Side-chain swaps in a minibinder directed at Antigen 43

The target was a truncated form of Antigen 43 from Escherichia coli: MHNGGTASGTVVNSDGWQIIKEGGLADFTTVNQKGKLQVNAGGTATNVTLKQGGALVTSTAATVLGRPSGEFHVENGKADGVVLESGGRLDVLEGHSAWKTLVDDGGTLAVSAGGKATGVTMTSGGALIADQWCHC

The starting design was a minibinder of 94 residues: LKLIIDINKGLSEKELADKVKKRFSKKQQKDFIKFIRAMRKNGKRAIIIFDDDKGIIKLRMYKSPNATKAPVEFTFESVESFIKLIKAYVKKLQ

Modelled complex:
């Protein structure tokens, strides 16, 4: 959302930044190279097309469903097939999980204590944050 | 065949290097030891499981040397991805 309401058919281009807040809904968002789609906890984005070089910023407390169905998803505390690059970020919360996450150049995977990331592929320029244990 | 390494079970860096030498290149071995050193210096615990039959590496990281619950867990299907992840993690600790 730009965006606490409902949006359909949004195209996020270079330097574009669409934010879907809690309770917000976006459908058929296309994220082109250097565009950013941010889906906050409790926000929902369906039929998302994430092009190469586009950034998805989200957490396992959000709902993000890729297009076509089964391409990738974040739903019910579970992420599958998410590609993180060019400023993209996935926060995997406590008790939640991610499968087949690709962390490419400029992408960040952040995993909280009690979180799991299975089948992680890390390429050059990817980053990891796993510091939810103690920050006194 | 599984090799299980718990970094807090008294193994020296030399013993650790010897245990993994057949699985890593010399450069990868250095990167692995650097990760172990960094984890120990920061009072953290890691368990690494090499499952040769399934061709996977599992990494569990805990917040303290005696922690047994709520690890951050990663599973890798290649040595290259494992090494890249632990290198990135060490860089963030420094």
């Amino acid at each position: 959302m730009h965006n606490g309401g409902t949006a359909s058919g949004t195209v996020v281009n270079s330097d574009g930044w669409q934010i879907i807040k809690e309770g917000g809904l976006a459908d058929f968002t296309t994220v082109n190279q250097k565009g950013k789609l941010q889906v906050n906890a409790g926000g929902t984005a369906t039929n998302v097309t994430l092009k190469q070089g586009g950034a998805l910023v989200t957490s396992t407390a959000a709902t993000v469903l890729g297009r076509p169905s089964g391409e990738f998803h974040v739903e019910n505390g579970k992420a599958d097939g998410v590609v993180l690059e060019s400023g993209g970020r996935l926060d995997v919360l406590e008790g939640h999980s991610a499968w087949k996450t690709l962390v490419d150049d400029g992408g960040t995977l952040a995993v909280s204590a009690g979180g799991k990331a299975t089948g992680v592929t890390m390429t050059s320029g990817g980053a990891l944050i796993a510091d939810q244990w103690c920050h006194c | 065949l599984k090799l299980i390494i718990d970094i807090n079970k008294g193994l020296s860096e030399k013993e650790l290097a010897d245990k993994v030498k057949k699985r890593f290149s010399k450069k990868q071995q250095k990167d692995f030891i650097k990760f172990i050193r960094a984890m120990r210096k920061n009072g953290k615990r890691a368990i690494i499981i090499f499952d040769d039959d399934k061709g996977i590496i599992k990494l569990r990281m805990y917040k303290s040397p005696n922690a047994t619950k709520a690890p951050v867990e990663f599973t890798f299907e290649s040595v290259e991805s494992f090494i890249k992840l632990i290198k990135a993690y060490v860089k963030k600790l420094q």

The site was a patch of strands and loops near the C-terminal end of the target fragment. Strand 4 of the binder paired with it through backbone hydrogen bonds from E73 and T75, and the preceding loop residues, A70 and P71, bonded to target G114. Binder V72, F74 and F76 covered a hydrophobic surface formed by target V111, A117, V120, L128 and A130. Alongside, helix 3 lay over target M122, T123, L128 and A130, and binder K63 reached target W133. All structures and outcomes described here were computed predictions, with no experimental check. Each variant was compared with the working design, meaning the best one up to that point.

The swap V72Y, in strand 4, was predicted to be very harmful. Valine had rested against target V111 and A130, whereas the tyrosine variant could not be placed on the target with confidence. An aromatic ring was probably too large for a space so close to the paired backbones.

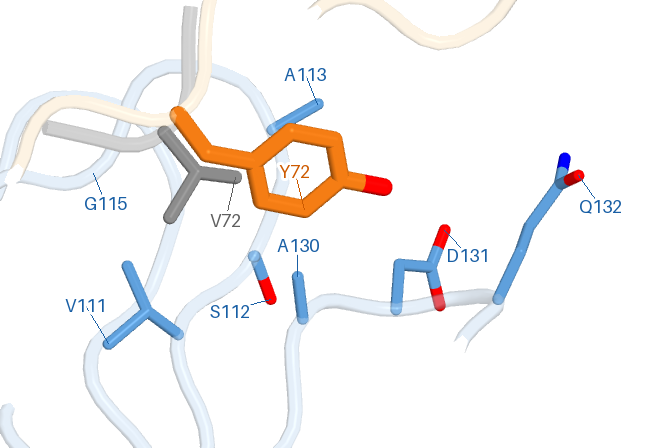
V72Y near target V111 and A130, with the old side chain in gray, the new one in orange and target residues in blue. Dashes in these pictures mark polar contacts in a single prediction; only those that persist from model to model count as bonds in the text.

V72S left the score about level and was not retained. Serine still touched target V111 and formed hydrogen bonds to the backbone of V111, S112 and A113, but neither it nor binder Y89 now packed against target A130. The bonds made by the small hydroxyl group may have offset the lost hydrophobic contact.

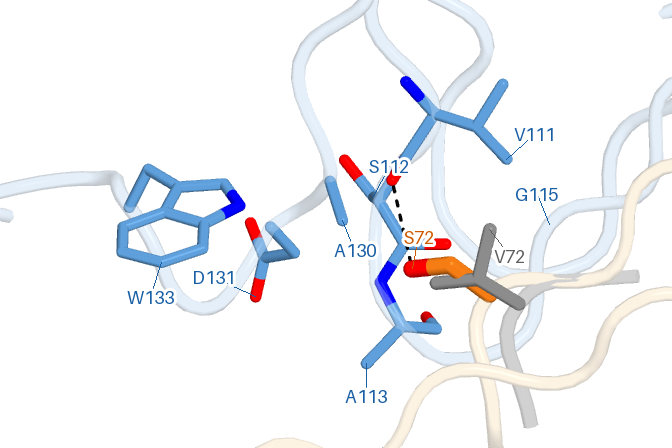
V72S with target V111, S112, A113 and A130.

The predicted effect of V72L was strongly negative. No reliable arrangement of the complex emerged, although leucine is hydrophobic like the valine that had fitted against target V111 and A130. Leucine is longer and branches farther from the backbone, which suggested that size and shape mattered more here than hydrophobicity.

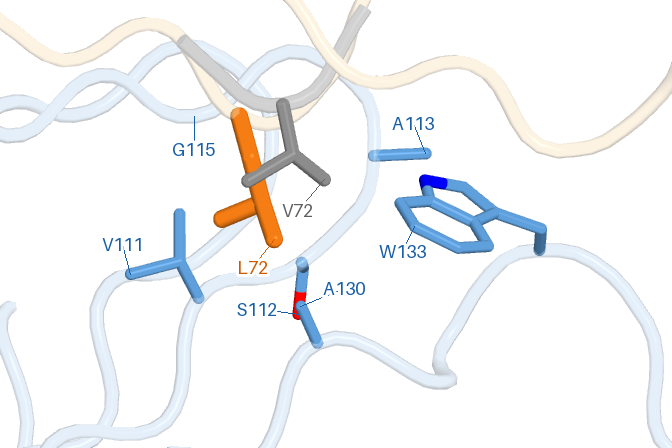
V72L laid onto the earlier design's pose, beside target V111 and A130.

P71L was far inferior by the score. Proline, in the loop entering strand 4, had shared a backbone hydrogen bond with target G114, and with leucine the binder's position became uncertain. Since leucine could offer the same backbone carbonyl, proline's contribution was more likely its rigid ring, holding the loop in a shape suited to pairing.

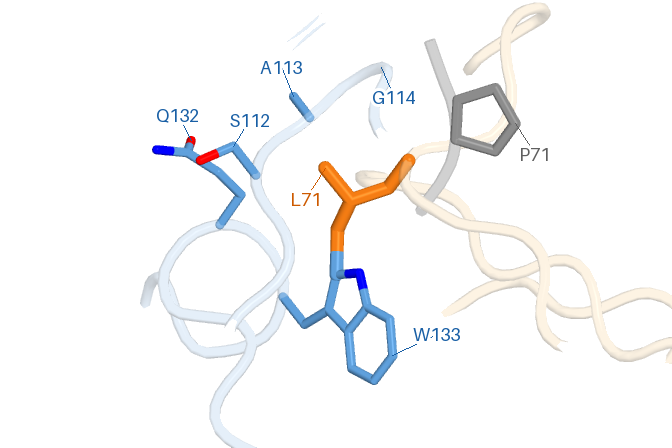
P71L beside target S112, A113 and G114.

In helix 3, K84M+L85N was predicted to do considerable harm. Binder K84 had lain against target M122 and T123, and L85 against M122 and L128, but the variant had no dependable docked structure. A polar amide between two hydrophobic target side chains was a plausible cause, although the two swaps were not separated.

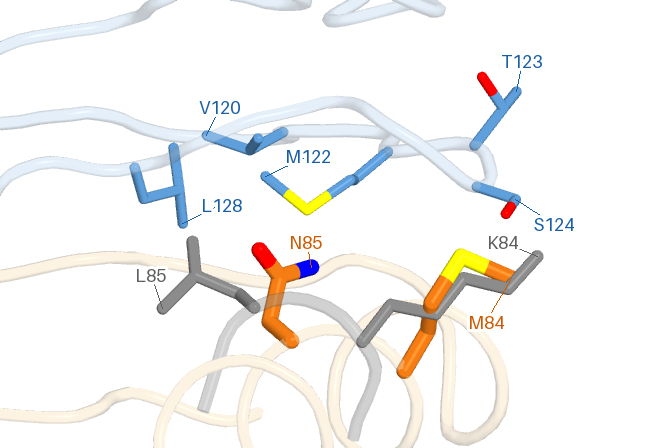
K84M+L85N with target M122, T123 and L128.

E73W also had a large negative predicted effect. The glutamate had sat in the middle of the strand pairing, its backbone bonded to target G115 and A117 and its side chain alongside K116. The tryptophan variant gave no trustworthy contacts to compare. Either the bulky indole or the loss of a negative charge beside the lysine could have been responsible.

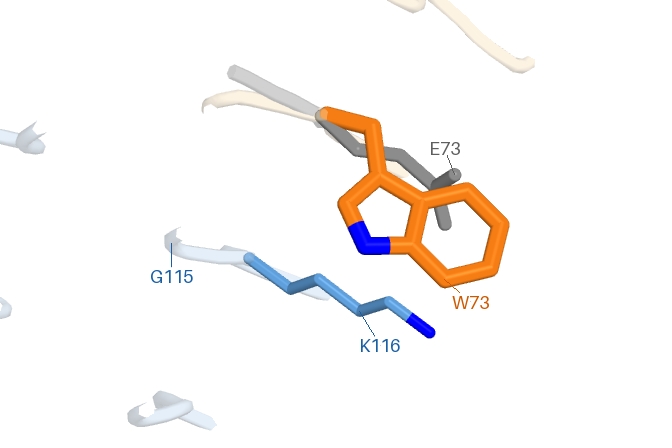
E73W laid onto the earlier design's pose, next to target G115 and K116.

A70E+F74L was predicted to be harmless, but brought no gain and was set aside. Binder E70 kept the backbone bond to target G114 while bringing its charge near the similarly charged target E94. Binder L74 still reached target A117 and L128, but not V111 or A130 as the phenylalanine had, and binder E73 lost its packing with target K116. The contacts did not explain why these apparent costs were tolerated.

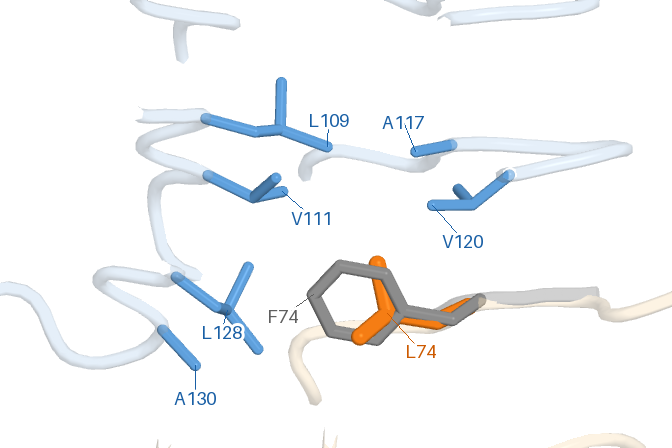
F74L among target V111, A117, L128 and A130.

By the score, V72N+Y89F was far inferior. Binder V72 had contacted target V111 and A130, and Y89, in helix 3, had contacted L128 and A130; after the swaps, no convincing interface was modelled. Asparagine is polar, reaches farther than valine and favors strands less, while phenylalanine lacks the tyrosine hydroxyl. Either change might have caused the decline.

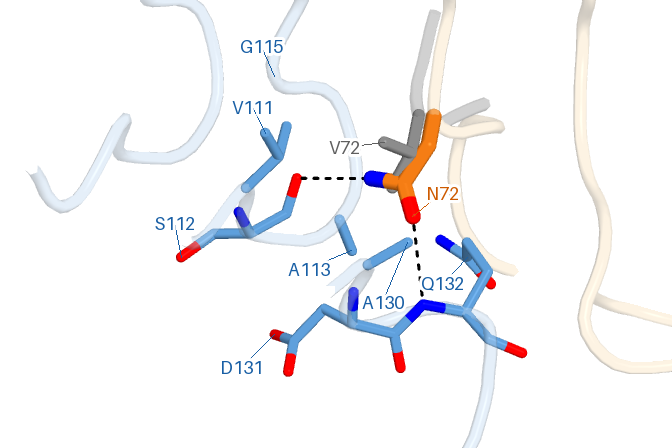
V72N shown with target V111, A113 and A130.

V72W was predicted to be severely harmful. With the largest side chain replacing the valine against target V111 and A130, the binder again had no well-defined placement. Taken with tyrosine, leucine and the tolerated serine, this pointed to a tight limit on size at position 72.

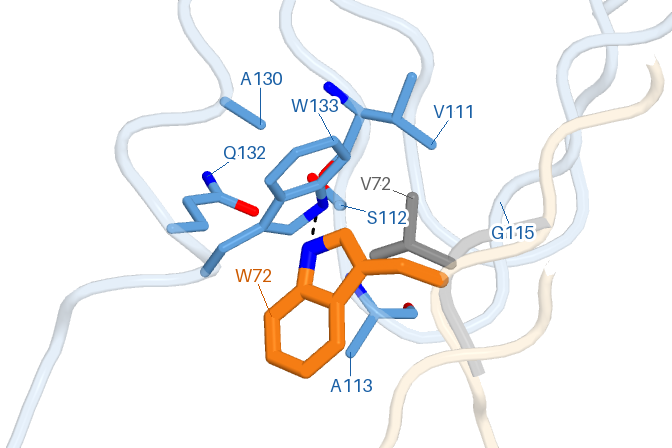
V72W near target V111, A130 and W133.

The loop swap K63R had a positive predicted effect, and this variant replaced the starting sequence as the working design. Arginine lay against target W133, as lysine had. Elsewhere, binder A70 gained contact with target A113, and E73 lost its packing with target K116. The flat, charged guanidinium group may have suited the indole face better than lysine's amine did.

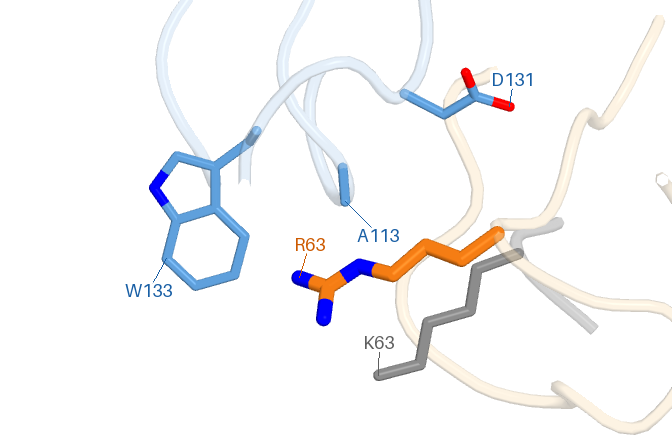
K63R with target A113, D131 and W133.

L85I was inferior to the new working design by the score. Leucine had reached target V120, M122 and L128 from helix 3, whereas isoleucine reached only V120 and M122. The two residues are equal in size, so the likely difficulty was isoleucine's branch next to the backbone, which redistributes its bulk and suits a helix less well.

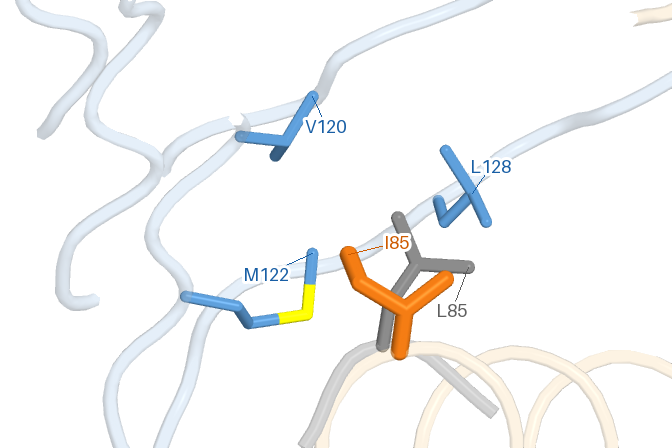
L85I facing target V120, M122 and L128.

A70Y+K92Q was predicted to be helpful, and both swaps were carried forward. Tyrosine preserved alanine's contact with target A113 and its backbone bond to G114. Near the end of helix 3, K92 had rested on target I129, while Q92 only grazed L128. These contacts offered no clear reason for the gain, and neither swap could be credited alone.

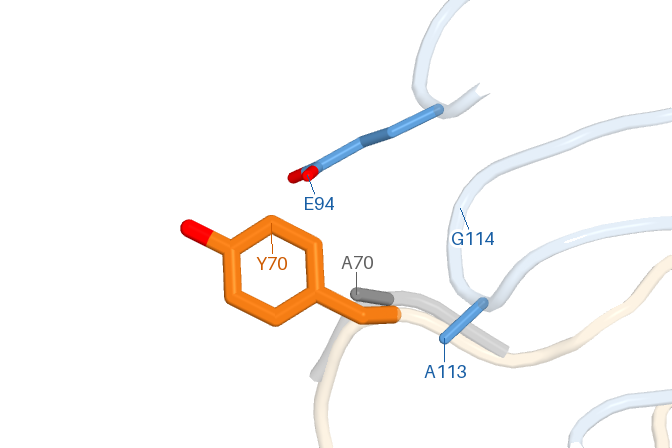
A70Y beside target E94, A113 and G114.

The predicted effect of R63W was roughly neutral, so arginine stayed. In the model of the current working design, R63 had engaged target D131 through packing, a salt bridge and a backbone hydrogen bond. Tryptophan lay against target W133 instead, and binder Y89 gained a hydrogen bond to D131. Aromatic packing and this new bond appeared to make up for the lost charge pair.

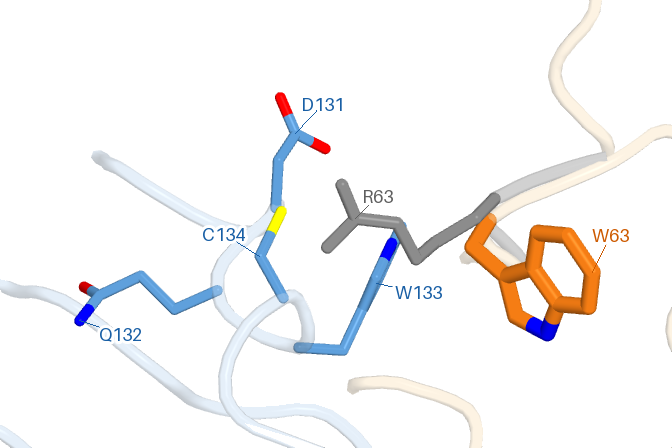
R63W with target D131 and W133.

L85D+A88M proved far inferior by the score. Binder L85 had occupied the patch formed by target V120, M122 and L128, while A88, a helical turn away, had only brushed M122. The variant could not be docked with any certainty. Burying a carboxylate among hydrophobic side chains is costly and was the likelier problem, but crowding by the methionine could not be excluded.

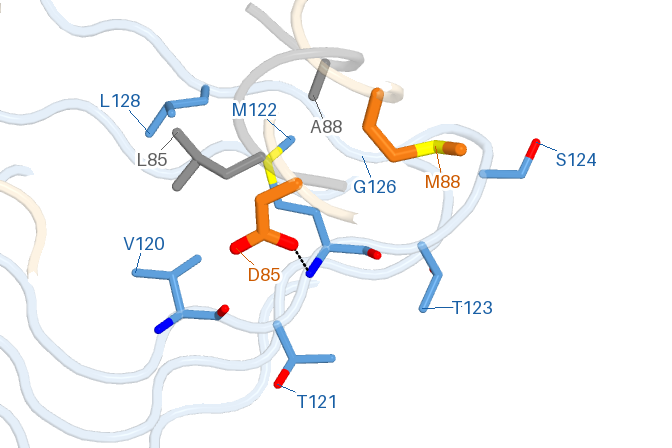
L85D+A88M opposite target V120, M122 and L128.

K84N was superior by the score and joined the working design. By this stage the lysine had made only marginal contact with target M122. Asparagine formed a hydrogen bond to the M122 backbone and packed against M122, T123 and S124. Nearby, binder T75 gained a backbone bond to target V120, F76 gained packing with V120, and S81 met target T121. In exchange, binder L85 lost contact with V120, and K91 lost its bond to the backbone of target S124. The short amide probably let the helix settle more closely against this target loop.

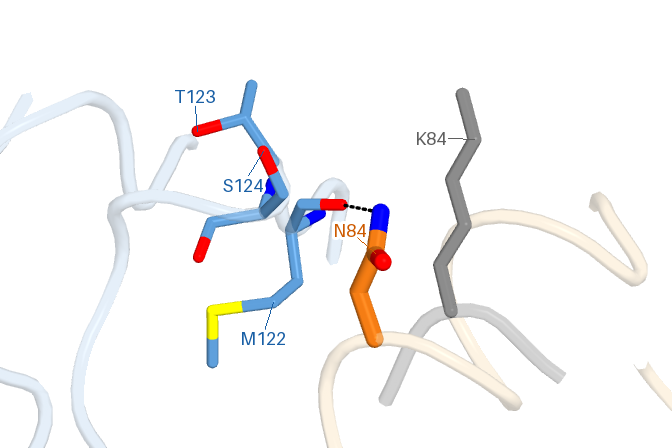
K84N alongside target M122, T123 and S124.

M61Y+Y70F had a negative predicted effect and was not kept. In strand 3, Y61 pressed against target A130 and D131, which methionine had scarcely reached, while F70 retained the backbone bond to target G114. However, binder Y89 lost its packing with target L128 and A130, and Q92 lost its contact with target I129. The new ring at 61 may have displaced the end of helix 3, although the removal of the hydroxyl at 70 was not tested separately.

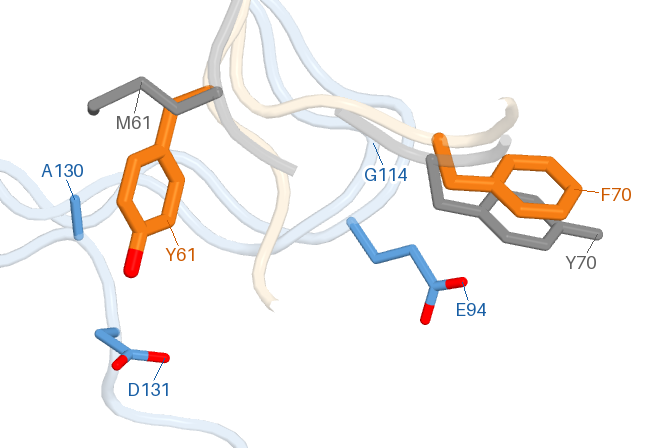
M61Y+Y70F with target E94, G114, A130 and D131.

The best design overall carried K63R+A70Y+K84N+K92Q. It was far superior to the starting design by the score, and its interface was predicted with confidence. Its sequence was: LKLIIDINKGLSEKELADKVKKRFSKKQQKDFIKFIRAMRKNGKRAIIIFDDDKGIIKLRMYRSPNATKYPVEFTFESVESFINLIKAYVKQLQ

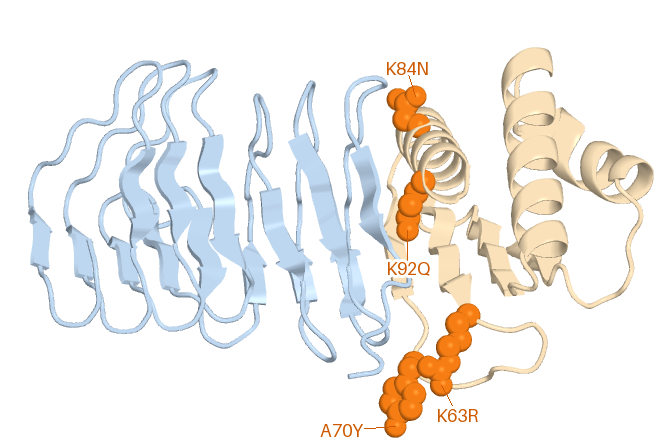
The final complex, with the target in pale blue, the binder in pale orange and the side chains that differ from the start as orange spheres.

Overall, the predictions favored a binder whose residues 70 to 75 paired their backbone with the target between G114 and V120, with hydrophobic side chains packed beside that seam. They favored proline at binder position 71 and a small residue at 72, either valine or serine, against target V111. Glutamate suited position 73 beside target K116. Phenylalanines at 74 and 76 covered target A117, L128 and V120, with leucine tolerated at 74 in a paired swap.

On helix 3, the predictions favored leucine at 85 against target M122 and L128, and the short amide of asparagine at 84, which joined binder S81 in bonding to the M122 backbone. Binder Y89 covered target L128 and A130 and bonded to D131. Position 63 was served about equally by arginine and tryptophan, both broad and flat-ended, while Y70 and Q92 were supported only as a pair. The predictions argued against anything larger than valine at 72, leucine at 71, tryptophan at 73 and isoleucine at 85. With less certainty, because the swaps came in pairs, they also argued against polar or charged residues at 85 and tyrosine at 61.